The starting design is a nanobody of 123 residues, modelled with its CDR3 loop lying along a strand of its target, a DUF1840 domain-containing protein from Alcaligenaceae. Every verdict on binding here, like every structure, comes from computation rather than measurement.

Target sequence: MIVTFRSKAAGAVIMLGEHAKPLLELAGKPSDIAGGTRGVFTPEQLGEAIRRIEAALGNERDPQFDETDPVEKEKAARYVGLKQRAFPLLDMLRKAHEQQVNVTWES

Starting nanobody sequence: EVQLVESGGGLVQPGRSLTLSCAASGFSISNYLVGWYRQAPGKQRELVAAILGGTLTYADSVKGRFTISRDNAKNSIYLQMNSLRPEDTALYYCAIKEVEPGPVGYKILEEYWGQGTQVTVSS

Predicted starting complex, target first:
Amino acid sequence: MIVTFRSKAAGAVIMLGEHAKPLLELAGKPSDIAGGTRGVFTPEQLGEAIRRIEAALGNERDPQFDETDPVEKEKAARYVGLKQRAFPLLDMLRKAHEQQVNVTWES
Amino acid sequence: EVQLVESGGGLVQPGRSLTLSCAASGFSISNYLVGWYRQAPGKQRELVAAILGGTLTYADSVKGRFTISRDNAKNSIYLQMNSLRPEDTALYYCAIKEVEPGPVGYKILEEYWGQGTQVTVSS
């Protein structure tokens, strides 16, 4: 599944549904909405969505990898932290919040 | 100048097959997200099938019946539609999106849409 995020405030972003759904849930959407075909953050919802994501970023710890183990070295090279995974949506939410416009998504 | 030309739509009976084609000109599609969308009257546009970085994805309603493919040499994308149902009646759009890849997603730089080709499935 492909999810497209759009706002008047920012360029659109596409990601796989397996990456989008956890971020939408983190931002405060129920699982059935986060996994649905479309949804919206209204201007009134943006502040809380941003605060939720930012709080999760403040609590993140990067996993430890044993770089002397070839399997773990490969895992370390592929690791993408929550900050990187969340940034495209968080950036859009922040810009939309400043301009008081919607953020929408659709599959 | 970028152009997308869809073809292959028409009126068919339930259970029949159609192949939709979308020929792109003015750029190479090899590094683009490509997909087919549809819009039935009175409904919102929905994704039917897409290719993103080698991953194929399908709407649940068409899984097992429809197949998306890409021919980079012909600069074209295709939608093979088998076992068509009346519920598949819609205007079908080719979409091609130039993207900037990130660790877990893509930023859309440009979007190109065709004019659409009508598929009508009726007895």
């Amino acid at each position: 599944m492909i999810v497209t995020f759009r706002s008047k405030a920012a360029g659109a972003v596409i990601m796989l549904g397996e990456h989008a759904k956890p971020l939408l849930e983190l931002a405060g959407k129920p699982s059935d909405i986060a996994g649905g075909t479309r949804g919206v953050f209204t201007p009134e919802q943006l502040g809380e969505a941003i605060r939720r994501i930012e709080a999760a970023l403040g609590n993140e710890r990067d996993p430890q990898f044993d770089e002397t183990d070839p399997v773990e070295k490969e895992k370390a090279a592929r690791y993408v932290g929550l900050k990187q995974r969340a940034f495209p949506l968080l950036d859009m939410l922040r810009k939309a919040h400043e301009q008081q416009v919607n953020v929408t998504w659709e599959s | 100048e970028v152009q997308l030309v869809e073809s292959g739509g028409g009126l068919v009976q339930p259970g029949r097959s159609l192949t939709l084609s979308c020929a792109a000109s003015g750029f190479s599609i090899s590094n683009y997200l490509v997909g087919w969308y549809r819009q039935a009257p009175g409904k919102q546009r929905e994704l039917v099938a897409a290719i993103l970085g080698g991953t194929l994805t399908y709407a649940d309603s068409v899984k097992g019946r429809f197949t998306i493919s890409r021919d980079n040499a012909k600069n074209s994308i295709y939608l093979q539609m088998n076992s068509l149902r009346p519920e598949d009646t819609a205007l079908y759009y080719c979409a091609i999106k130039e993207v900037e890849p990130g660790p877990v997603g893509y930023k859309i730089l440009e979007e190109y849409w065709g004019q659409g080709t009508q598929v009508t499935v009726s007895s």

Numbering is sequential along each chain and follows no antibody scheme. In CDR3, Y106 and I108 form backbone hydrogen bonds with target I14 and A12 respectively, E111 makes a salt bridge with target R6, and V104 rests against target H19, V80 and R85. From CDR2, L52 and T57 cover target M1, I2 and L16, while framework Q44 hydrogen-bonds to target R38. Each design below is made from, and compared with, the best so far, called the incumbent.

The first design changes L to I at position 52, Y to Q at 106, K to Y at 107 and I to V at 108. As a variant of the incumbent, it is predicted to be a weaker binder. No reliable pose emerges, so its contacts are unknown. Binder I108 had leaned on target A12 and I14, which a shorter valine may cover less well.

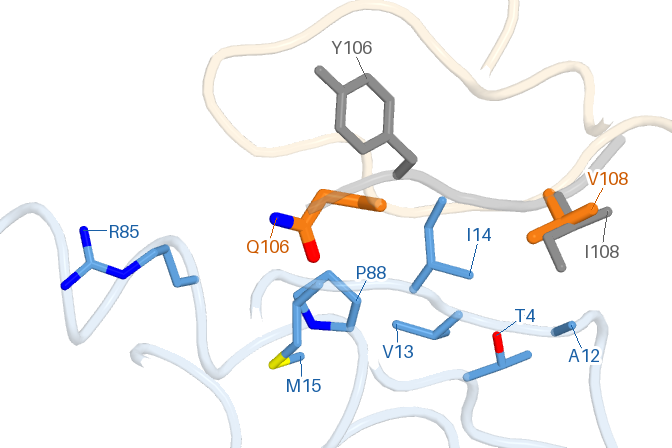
I to V at position 108 and Y to Q at 106 near target A12, V13 and I14, with old side chains gray, new ones orange and target residues blue. Throughout, dashed lines are the polar contacts of just the one model drawn; the discussion ignores those that don't recur across predictions.

The next design substitutes L to Y at position 52 and P to S at 103. Versus the incumbent, it is predicted to bind far worse. Its placement is uncertain. Tyrosine may be too bulky where leucine met target I2 and L16, and serine may loosen the loop where proline touched target V80.

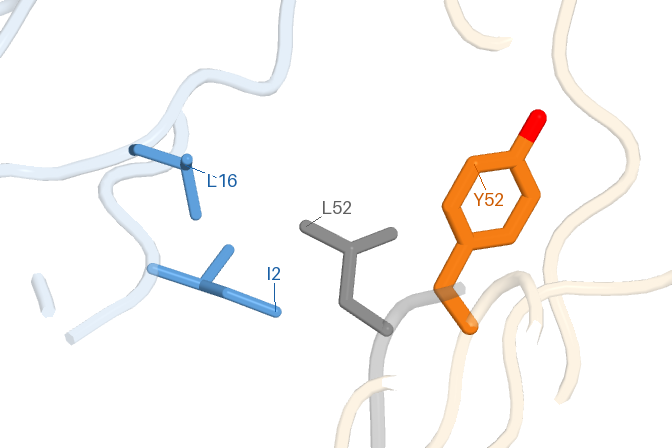
L to Y at position 52, beside target I2 and L16.

In models of the complex, a variant with T to I at position 57 and E to K at 111 binds far less favorably than the incumbent. It finds no dependable pose. Isoleucine lacks the hydroxyl that probably bonded binder T57 to the backbone of target M1, and lysine would face target R6 with a like charge in place of a salt bridge.

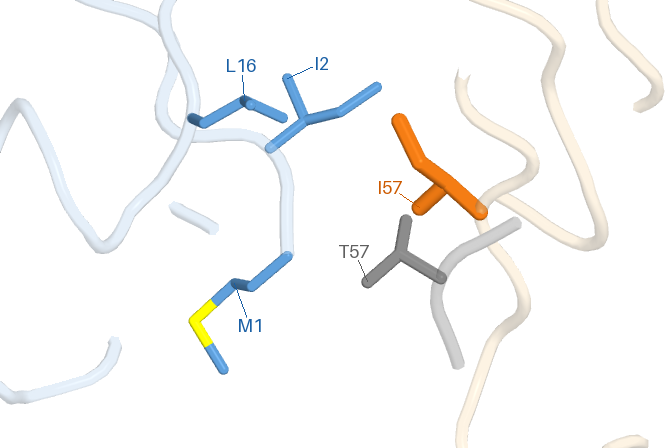
T to I at position 57, with target M1, I2 and L16.

With V to R at position 99 and V to A at 104 included, the binder is expected to underperform the incumbent by a wide margin. The pose is unresolved. Alanine offers less surface to target H19, V80 and R85, but the arginine could also disturb the loop, even though binder V99 had no steady contact.

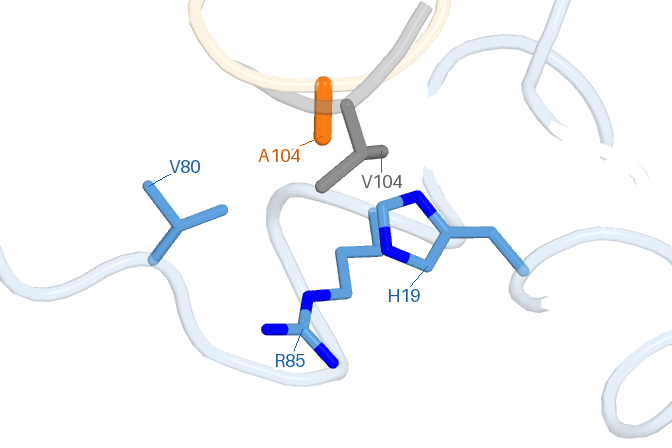
V to A at position 104, with target H19, V80 and R85.

Under L to Y at position 52, G to I at 105, Y to E at 106 and E to Y at 111, predicted binding is far worse. The complex cannot be modelled with confidence. Losing the charge that paired with target R6 is one plausible cause, and crowding near target I2 and L16 is another.

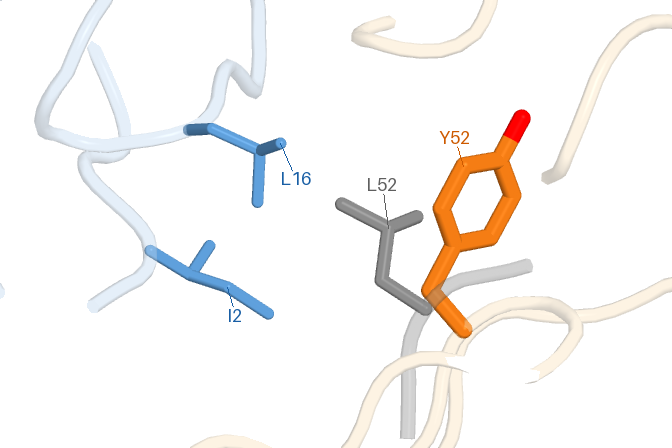
L to Y at position 52 near target I2 and L16, with the variant laid onto the incumbent's pose.

Another design changes L to I at position 33, in CDR1, and A to I at 50, in CDR2. This variant is predicted to be a far stronger binder. Alanine only grazed target I2, whereas isoleucine packs against it, suggesting that a hydrophobic gap is filled. Position 33 largely withdraws from target I14, which binder L52 and K97 now contact. Binder T55 reaches target L16, and K97 no longer sits near the like charge of target R6. Both substitutions are carried forward.

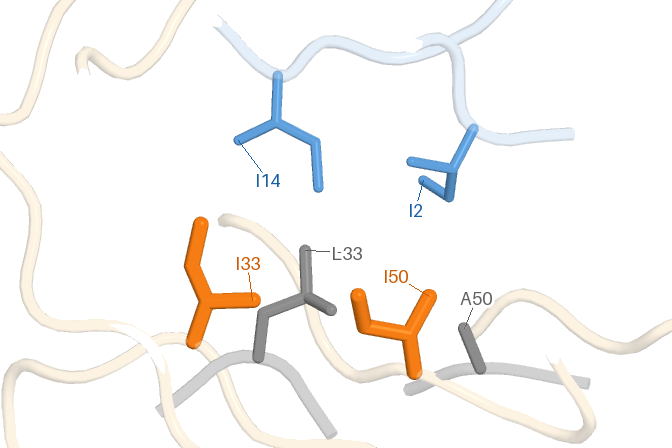
L to I at position 33 and A to I at 50, with target I2 and I14.

Versus this incumbent, a design with L to V at position 52 and G to L at 105 is computed to bind far worse. No trustworthy pose results. Valine may fall short of target I2, I14 and L16, all reached by binder L52, while the new leucine must find room where glycine skimmed target I14, M15 and P88.

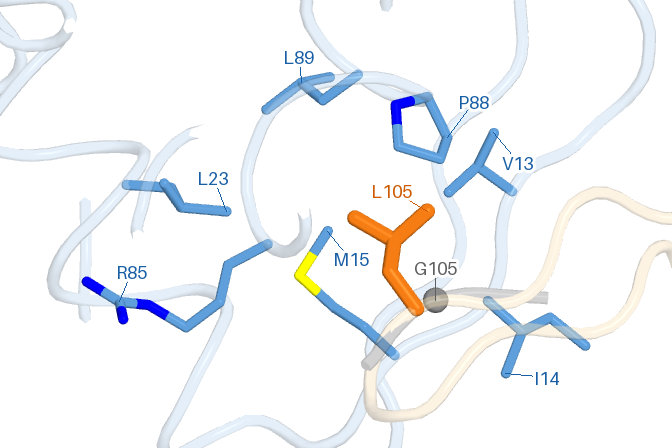
G to L at position 105, with target V13, I14, M15 and P88.

The next design combines I to L at position 33, K to F at 97, V to I at 104 and G to N at 105. In the modelled complex, it binds more favorably than the incumbent. Asparagine settles against target V13, M15 and P88, a largely nonpolar patch that glycine scarcely used, and binder I104 keeps valine's contacts with target H19 and R85. Binder positions 33, 52 and 97 let go of target I14, and T55 leaves target L16. The packing at 105 may outweigh these losses, though its share is not isolated. All four substitutions are kept.

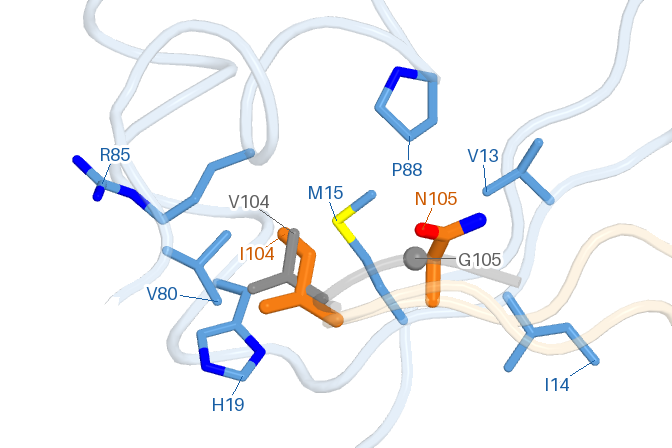
V to I at position 104 and G to N at 105, with target V13, M15, H19, R85 and P88.

As long as it carries G to R at position 53, T to S at 55, P to S at 103 and I to S at 104, the binder is expected to trail the incumbent. Positions 53 and 55 have no steady contact before or after. The CDR3 serines give up target V80 and H19 and only brush R85. Binder N105 trades target V13 for packing and a hydrogen bond at R85, and Y106 gains target I14, apparently too little compensation.

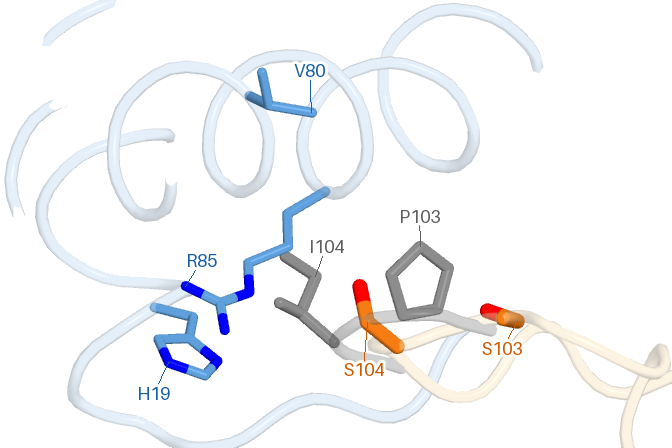
I to S at position 104 and P to S at 103, with target H19, V80 and R85.

Under I to A at position 50 and I to G at 104, computed binding is worse. Alanine again hardly reaches target I2. Glycine bonds to target H19 through its backbone but has no side chain to lay against H19 and R85. Neighbouring contacts rearrange, yet lost nonpolar surface seems the simplest explanation.

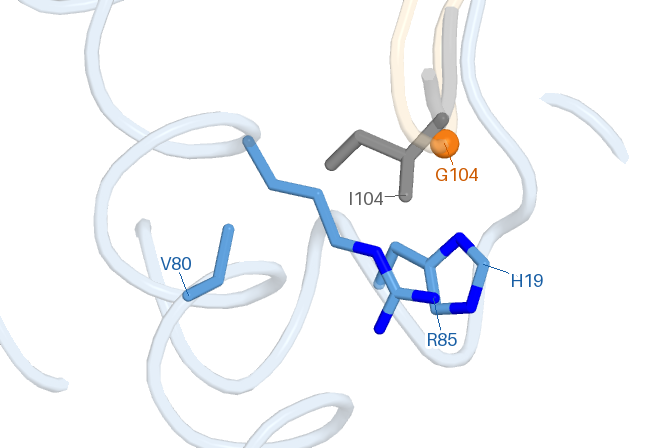
I to G at position 104, with target H19, V80 and R85.

As a variant of the incumbent, the design with I to L at position 50 and P to V at 103 is a far weaker binder in prediction. Leucine still meets target I2, while position 103 moves from target V80 to P88. Binder I104 loses target H19, and N105 shifts from target V13 to R85. This suggests a displaced loop tip, although the contacts do not readily explain so large a drop.

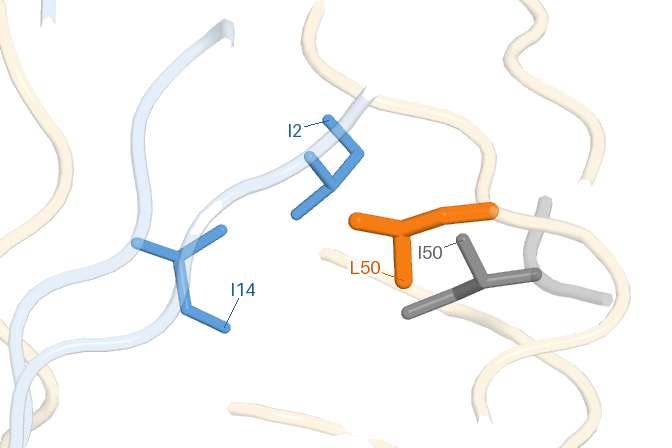
I to L at position 50, with target I2 and I14.

A further design introduces P to F at position 103, Y to I at 106, I to M at 108 and E to P at 111. Versus the incumbent, it is predicted to bind far worse. It has no settled pose. Proline cannot keep the salt bridge to target R6, and both residues that paired with the target strand are altered at once.

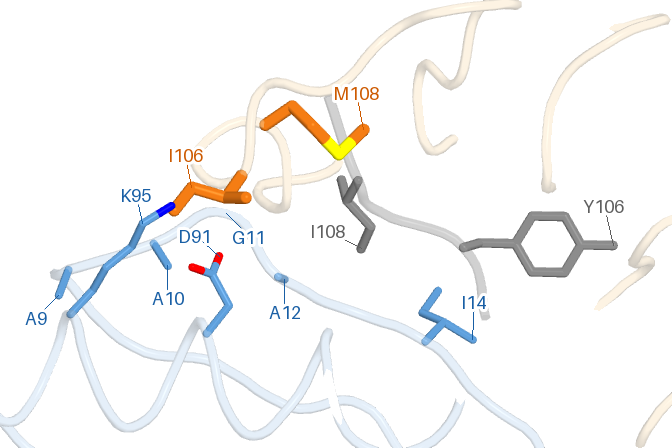
I to M at position 108 and Y to I at 106 near target A12 and I14, with the variant laid onto the incumbent's pose.

When modelled with the target, the variant with P to A at position 103 and I to L at 108 binds far less favorably than the incumbent. Mild as the substitutions look, its placement is unreliable. Proline's rigidity may matter near target V80, or the strand-favoring branched shape of isoleucine may matter over target A12 and I14.

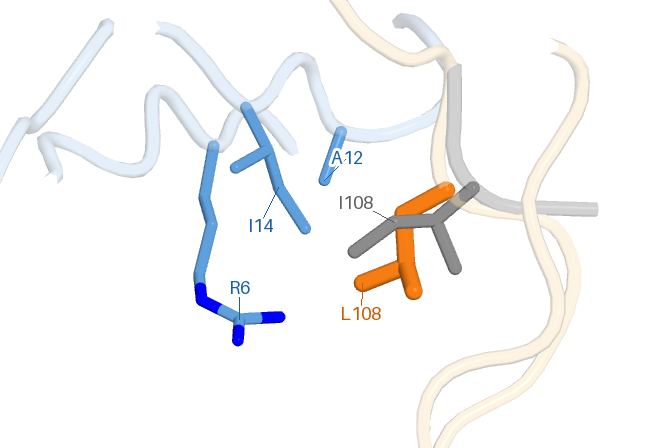
I to L at position 108, with target R6, A12 and I14.

With I to A at position 104 and N to Y at 105 included, the binder is expected to outbind the incumbent. Alanine retains target H19 but not R85, and tyrosine retains target V13 and P88 but not M15. Binder T57 also loses target I2, so the contacts alone do not explain the gain. An aromatic ring may simply suit valine and proline better than a polar amide does. Both substitutions pass into the new incumbent.

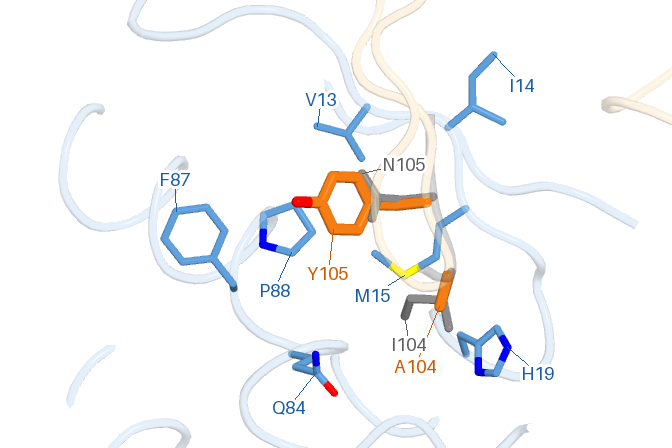
N to Y at position 105 and I to A at 104, with target V13, M15, H19 and P88.

Under Y to M at position 105 and Y to W at 106, predicted binding is worse. Methionine adds target M15 to V13 and P88, and tryptophan keeps the backbone bond to target I14 while packing against I14 and L16. Wider contact thus brings no advantage here, and the reason is not evident.

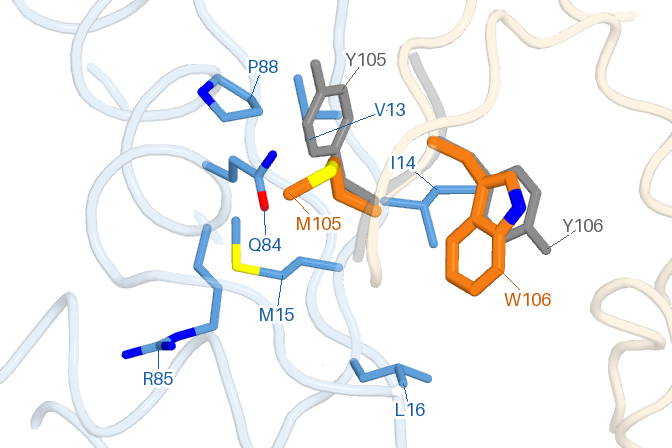
Y to M at position 105 and Y to W at 106, with target V13, I14, M15, L16 and P88.

With P to E at position 103 and A to S at 104, the variant is predicted to be a weaker binder than the incumbent. Glutamate presses on target V80, which proline now only skirts, and serine keeps target H19. The cost may lie in shielding polar groups from water without giving them bonding partners.

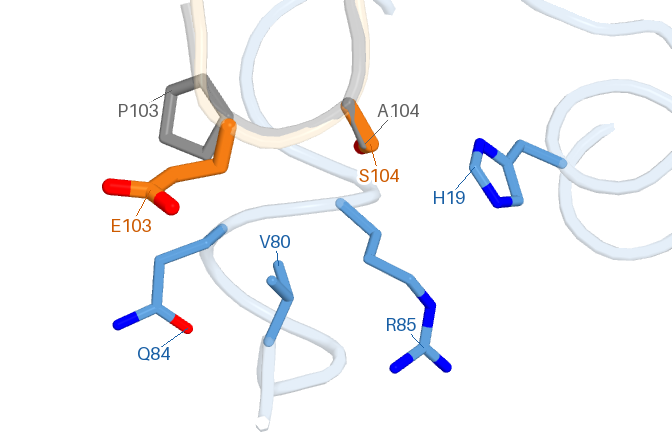
A to S at position 104 and P to E at 103, with target H19, V80, Q84 and R85.

Versus the incumbent, a design with A to F at position 104 and I to W at 108 is computed to bind far worse. No convincing pose is found. The large rings may not fit where alanine met target H19 and isoleucine lay across target A12 and I14.

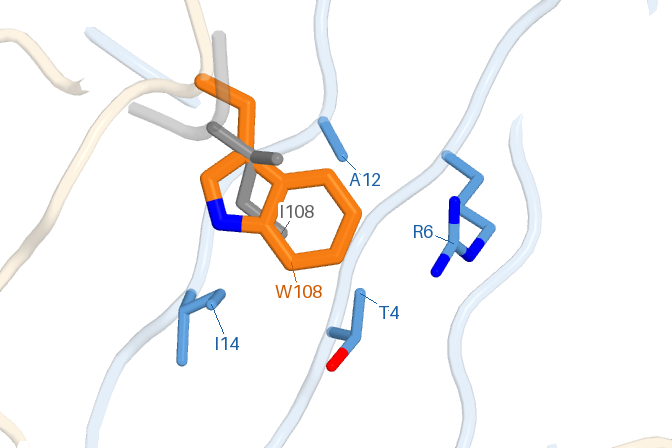
I to W at position 108, with target T4, R6, A12 and I14.

The best design overall is therefore the incumbent that introduced A104 with Y105, and it is predicted to bind far better than the start, with a confidently modelled interface. It carries A to I at position 50, K to F at 97, V to A at 104 and G to Y at 105, position 33 having returned to leucine.

Its sequence is: EVQLVESGGGLVQPGRSLTLSCAASGFSISNYLVGWYRQAPGKQRELVAIILGGTLTYADSVKGRFTISRDNAKNSIYLQMNSLRPEDTALYYCAIFEVEPGPAYYKILEEYWGQGTQVTVSS

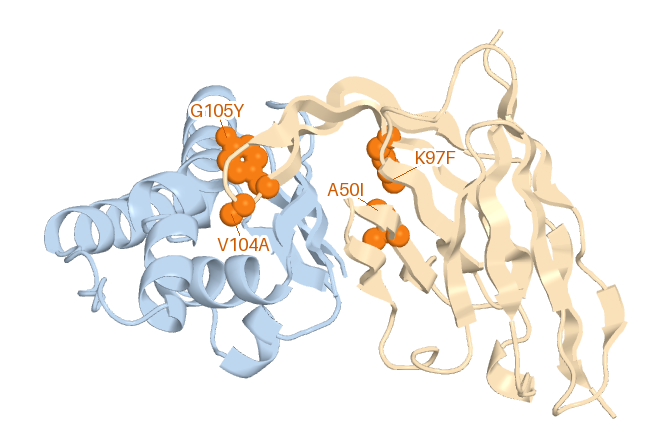
The whole final complex, with the target pale blue, the binder pale orange and the side chains that differ from the start as orange spheres.

Against this target, the predictions favor a CDR3 that pairs with the target strand at A12 and I14 through binder I108 and Y106, with E111 opposite target R6. They favor tyrosine at 105 against target V13 and P88, and a nonpolar side chain of modest size at 104 against target H19. Around this core, the best design places I50 on target I2, the uncharged F97 on target I14, and Q44 against target R38.

The predictions disfavor designs with serine, glycine or phenylalanine at 104, and every design that replaces binder L52, P103, Y106, I108 or E111, even conservatively. Because the substitutions always come in groups, these preferences are inferred from combinations and are not established for any single residue.